# A nanobody against a CENP-V/GFA domain

An exposed leucine sits on a strand of the target, a CENP-V/GFA domain-containing protein from Alphaproteobacteria, beside a loop rich in acidic residues. Every structure and binding effect described here is a computer prediction, with nothing measured.

Target sequence: MEKKMIDKTAGCFCGEHKFNVLLDEKPRVFNCHCIDCRKKIGGIISIIQLRENAVDIDKSKLGTYEHSGGSGNKIKKFFCKKCAAPILTYVSKWDKFYLYAGILDDVSILKSAYNIFYEDSHFPFMEISERELKT

Starting nanobody: QVQLVESGGGLVQAGGSLRLSCAASGFISRITGTRWYRQAPGKEREWVAAIFYANGNIYYADSVKGRFTISRDNAKNTVYLQMNSLKPEDTAVYYCNVPALLGIGILEQYWGQGTQVTVSA

Numbering is sequential along each chain and follows no antibody scheme. The binder's Trp47, Phe52 and Tyr59 surround that leucine, target Leu22. Each trial modifies the current lead, initially the starting nanobody, and is compared with it.

## CDR2 and the loops beside it

Trial 1 changes binder Phe52 to Glu and Asn55 to Glu, and the binder is expected to bind less tightly. No reliable pose emerges. Phe52 had rested against target Leu22, Ala54, Val55 and Asp56, where glutamate would put a charge beside both greasy side chains and another acid.

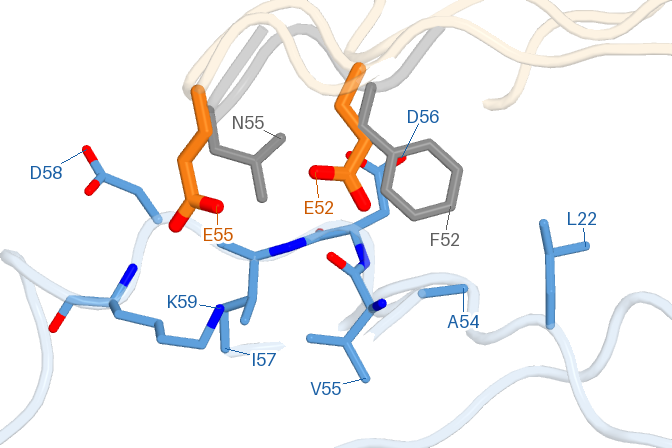
Phe52 to Glu and Asn55 to Glu, overlaid on the earlier pose near target Leu22 and Ala54 through Lys59, with old side chains gray, new ones orange and target residues blue. Each close-up shows one of several predicted models, with close polar atoms joined by dashes; the description keeps to bonds found in a majority of the models.

Trial 2 pairs binder Asn55 to Glu with Ile104 to Pro. In a word, the prediction is better, and this becomes the current lead. Asn55 only grazed target Val55 and Ile57, whereas Glu55 forms a salt bridge and a backbone hydrogen bond with target Lys59, despite lying near Asp58. That may outweigh a looser contact with target Gly15 and lost salt bridges to target Asp56 and Arg51. It also points to Phe52 to Glu as the first trial's problem.

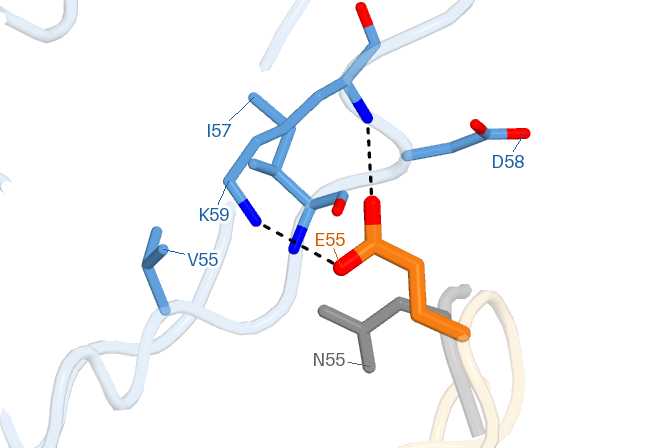
Asn55 to Glu beside target Val55, Ile57, Asp58 and Lys59.

Trial 3 changes binder Thr32 to Asp, Glu55 to Gly, Pro104 to Val and Gly105 to Ala, leaving the modelled binder far less sticky. Its placement becomes uncertain. Glycine cannot form the salt bridge to target Lys59, and aspartate replaces a hydrogen-bond donor to target Asp56 with a like charge, but no single replacement can be blamed.

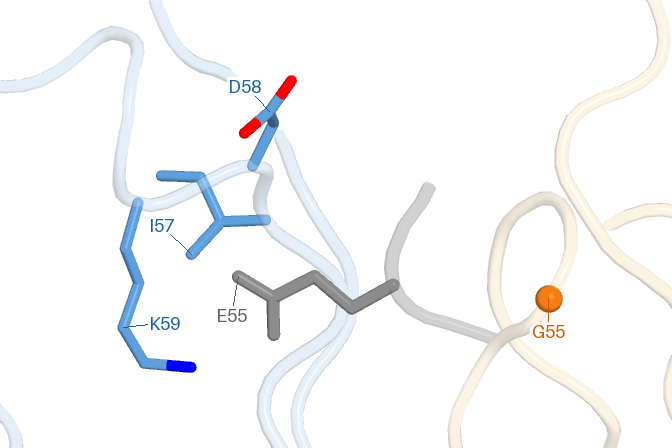
Glu55 to Gly, overlaid on the earlier pose near target Ile57, Asp58 and Lys59.

In trial 4, after binder Thr32 to Tyr and Pro99 to Ser, the predicted interface is much less stable, with no dependable pose. Thr32 had hydrogen-bonded to target Asp56, while Pro99 only brushed Asn20. A bulky tyrosine may not fit where threonine did.

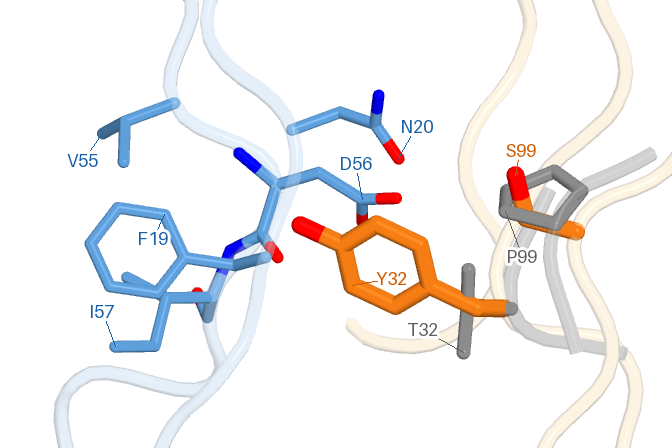
Thr32 to Tyr and Pro99 to Ser, overlaid on the earlier pose near target Asn20 and Asp56.

Trial 5 changes binder Tyr53 to Gly and Tyr59 to Thr, and the computed interaction suffers badly. The model cannot place the binder confidently. Tyr53 scarcely met target Asp56, but Tyr59 covered Leu22, Glu52 and Ala54, a span probably too wide for threonine.

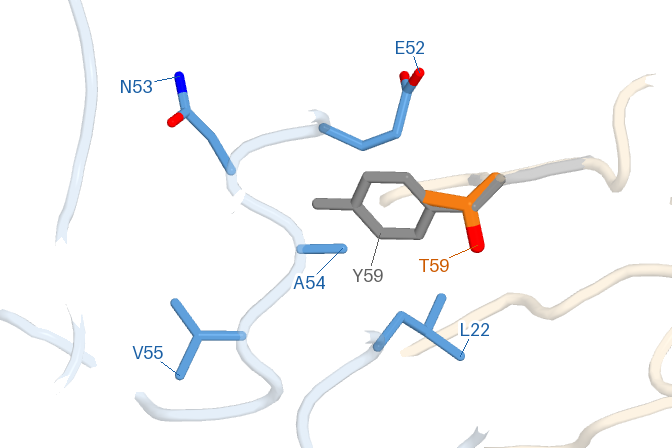
Tyr59 to Thr, overlaid on the earlier pose near target Leu22, Glu52 and Ala54.

## CDR3 and the strand around target Asn20

With binder Ala100 to Val in trial 6, the binder is expected to bind more tightly, and the replacement is kept. Neither side chain holds a steady target contact. Elsewhere, binder Ala54 gains a backbone hydrogen bond to target Asp56 and packs against Asp56 and Ile57. Valine may act indirectly, by adjusting how the loops sit.

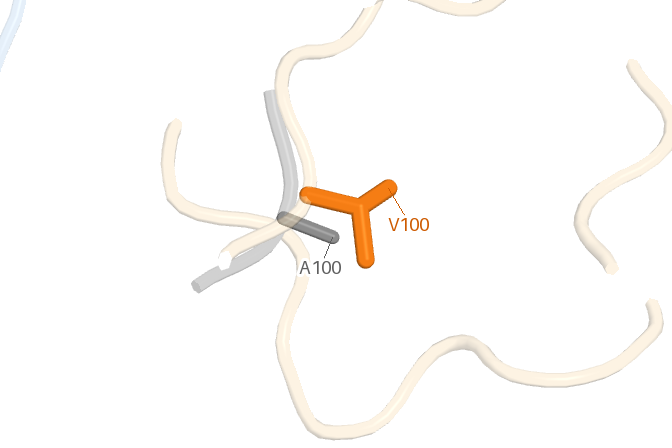
Ala100 to Val, with no target residue close enough to draw.

Trial 7 combines binder Tyr53 to Leu with Gly105 to Ala, and the predicted verdict is much worse. No trustworthy pose remains. Gly105 had made a backbone-to-backbone hydrogen bond with target Gly15, and even a methyl group might disturb so close an approach. Losing Tyr53, despite its light touch on target Asp56, could also matter.

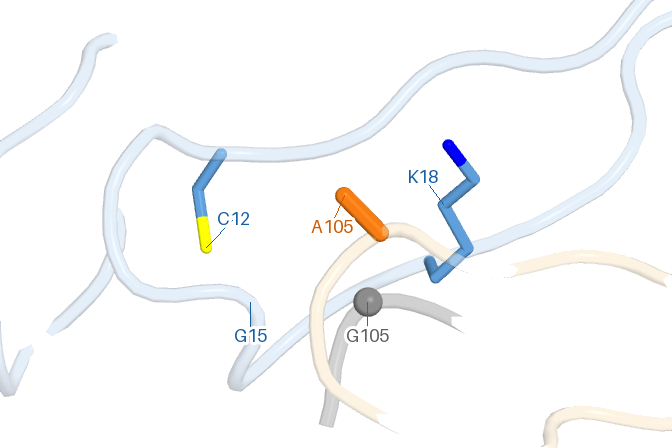
Gly105 to Ala, overlaid on the earlier pose near target Cys12, Gly15 and Lys18.

Trial 8 changes binder Leu101 to Gln and Pro104 to Lys, making the modelled binder stickier, and both are carried forward. Position 101 grazes target Lys18 before and after. Where proline hardly reached target Cys14 and Gly15, Lys104 lies against Gly15 and forms a salt bridge with Glu16. These contacts are the likelier explanation, although target Lys82 puts a like charge nearby.

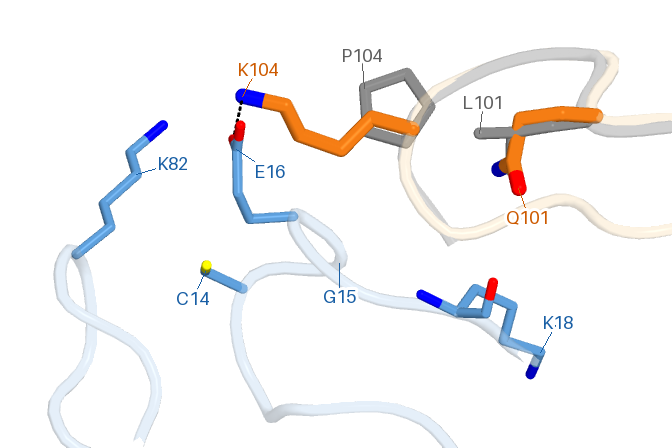
Pro104 to Lys and Leu101 to Gln beside target Gly15, Glu16, Lys18 and Lys82.

In trial 9, after binder Phe52 to Met and Leu107 to Phe, the predicted interface is far less stable and the pose is unresolved. Phe52 had covered the patch around target Leu22, and Leu107 had nestled against Lys18 and Phe19. Both replacements stay hydrophobic, suggesting that shape matters at one or both positions.

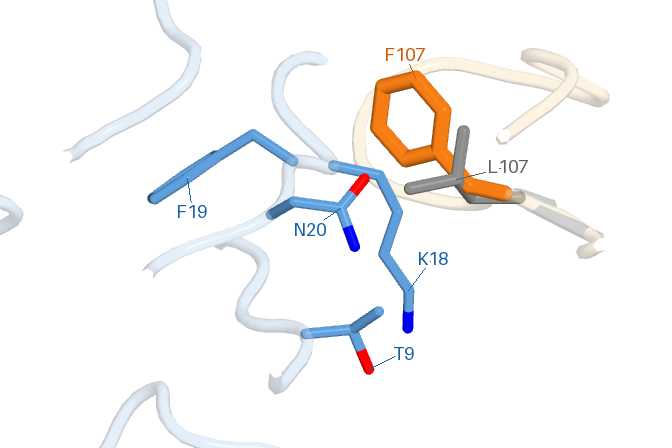
Leu107 to Phe, overlaid on the earlier pose near target Lys18, Phe19 and Asn20.

Trial 10 changes binder Gly33 to Ser, Arg35 to Lys, Pro99 to Ala and Gln109 to Pro. The computed interaction benefits, and all four join the current lead. Lys35 keeps arginine's salt bridge to target Asp7 and adds packing on Asp7 and Asn20. Ser33 newly brushes target Asn20 and Asp56, while positions 99 and 109 ease away from Asn20. Binder Phe52 now reaches that asparagine, and the backbone of binder Tyr53 hydrogen-bonds to target Asp56. The fit seems to shift as a whole, so no one replacement earns the credit.

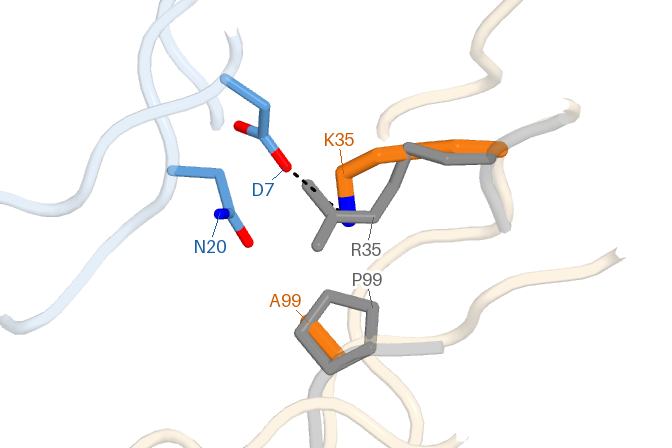
Arg35 to Lys and Pro99 to Ala beside target Asp7 and Asn20.

## The flanks of target Leu22 and the acidic loop

With binder Ser33 to Ile and Tyr59 to Phe in trial 11, the binder is expected to bind far less tightly, and its pose is unreliable. Isoleucine might crowd target Asn20 and Asp56, which serine only skimmed. Phenylalanine keeps the ring that lay on target Leu22, Glu52 and Ala54 but lacks the hydroxyl. The earlier contacts do not settle which matters.

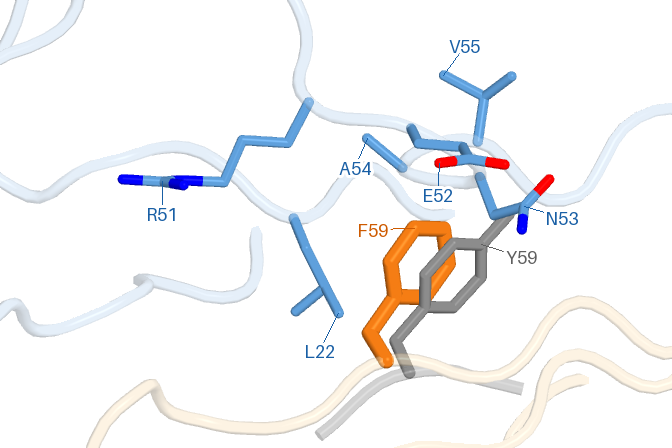
Tyr59 to Phe beside target Leu22, Glu52 and Ala54.

Trial 12 changes binder Ser33 to Ala and Glu55 to Ile, for a prediction best summed up as much worse. No convincing pose is found. Ser33 made only light contacts, whereas Glu55 packed on target Ile57 and Asp58 and bonded to Lys59, making it the stronger suspect.

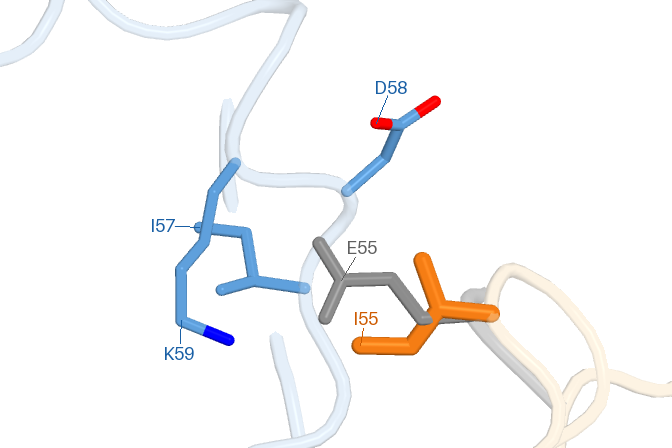
Glu55 to Ile, overlaid on the earlier pose near target Ile57, Asp58 and Lys59.

In trial 13, binder Leu107 to Pro alone renders the modelled binder much less sticky, with no settled pose. Proline probably cannot reach target Lys18 and Phe19 as leucine does, and its constrained backbone may distort CDR3.

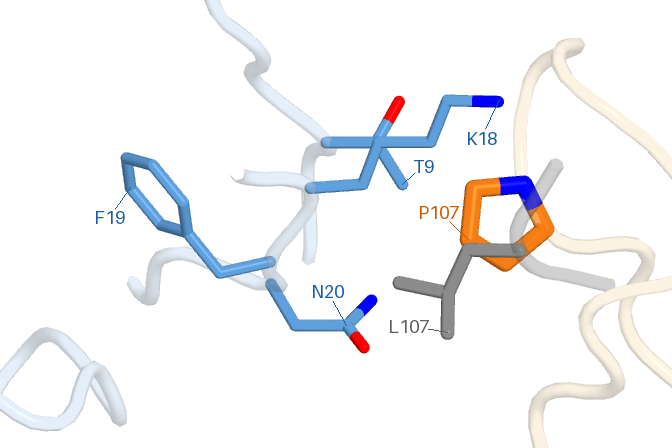
Leu107 to Pro beside target Lys18, Phe19 and Asn20.

In trial 14, after binder Tyr59 to Ile and Leu107 to Arg, the predicted interface is less stable. Arg107 still lies against target Lys18 and Phe19, and adds hydrogen bonds to Asn20 and the Lys18 backbone and a salt bridge to Asp56. Ile59 keeps target Ala54 but trades Leu22 and Glu52 for Met5. CDR2 gains contacts with target Asn53 and Val55, yet loses its Asn20 packing and both backbone hydrogen bonds to Asp56. The new polar contacts apparently do not repay those losses.

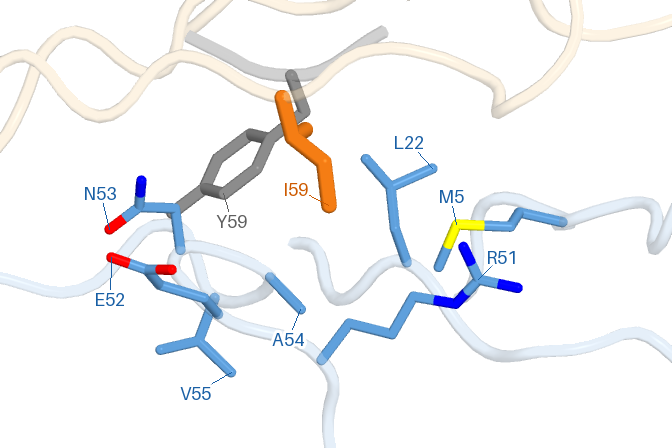
Tyr59 to Ile beside target Met5, Leu22, Glu52 and Ala54.

Trial 15 changes binder Ser33 to Gly, Glu55 to Asp, Tyr59 to Thr and Leu107 to Thr, and the computed interaction suffers severely. The binder cannot be placed with confidence. All four side chains shrink, plausibly pulling away from target Lys59, Leu22 and Phe19 at once, though their effects cannot be separated.

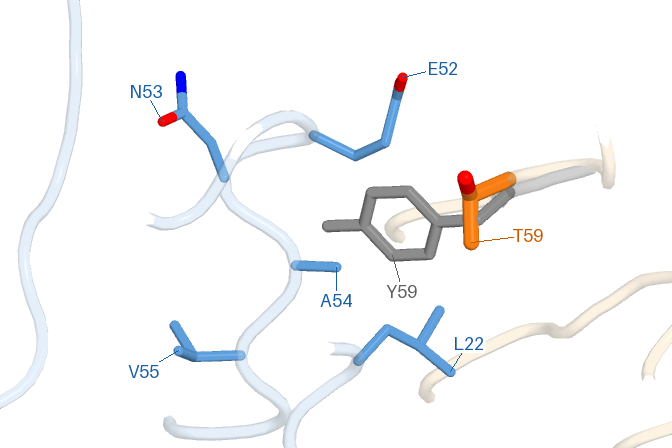
Tyr59 to Thr, overlaid on the earlier pose near target Leu22, Glu52 and Ala54.

With only binder Glu55 to Ile in trial 16, the binder is expected to bind far less tightly, again without a credible pose. This replacement alone could therefore account for trial 12. Isoleucine cannot make glutamate's side-chain bonds to target Lys59, and seems poorly suited to such charged surroundings.

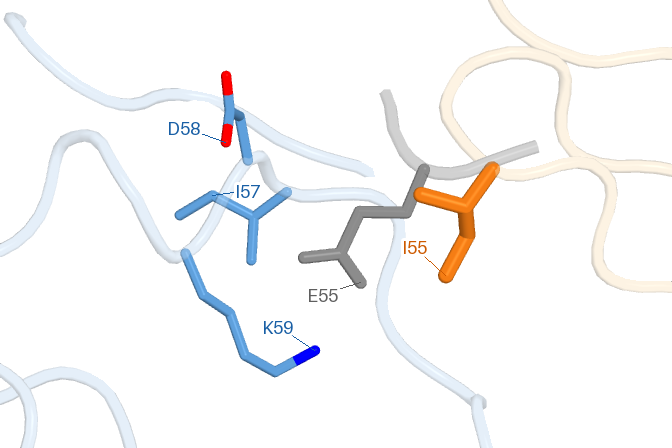
Glu55 to Ile beside target Ile57, Asp58 and Lys59.

## The whole interface

The best design comes from trial 10. It is predicted to bind far better than the start, with a confidently modelled interface. It carries Ser33, Lys35, Glu55, Ala99, Val100, Gln101, Lys104 and Pro109 as its replacements.

Final nanobody: QVQLVESGGGLVQAGGSLRLSCAASGFISRITSTKWYRQAPGKEREWVAAIFYAEGNIYYADSVKGRFTISRDNAKNTVYLQMNSLKPEDTAVYYCNVAVQLGKGILEPYWGQGTQVTVSA

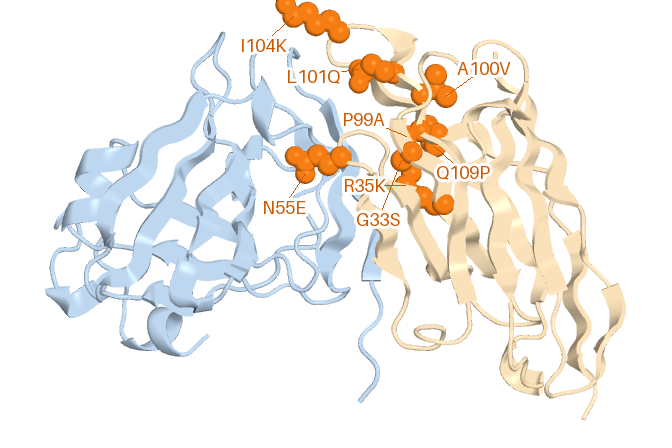
The final complex, with the target pale blue, the binder pale orange and side chains that differ from the start as orange spheres.

The predictions favor aromatic cover over target Leu22 from binder Trp47, Phe52 and Tyr59, with the CDR2 backbone hydrogen-bonded to target Asp56. In CDR3 they favor Val100, Gly105 against target Gly15, and Leu107 against target Lys18 and Phe19. Lys104 lies on target Gly15, although its salt bridge to Glu16 is absent from the final model.

Around this core, the favored design pairs opposite charges: binder Glu55 with target Lys59, and binder Lys35 with target Asp7. The binder's untested framework residues Glu46, Asp62 and Lys65 likewise meet target Lys4, Arg51 and Glu52.

The predictions argue most directly against isoleucine at binder position 55 and proline at 107, and by inference against an acid at 52. Replacing binder Thr32, Tyr53, Tyr59 or Gly105 also looks risky, though each was changed only alongside other positions.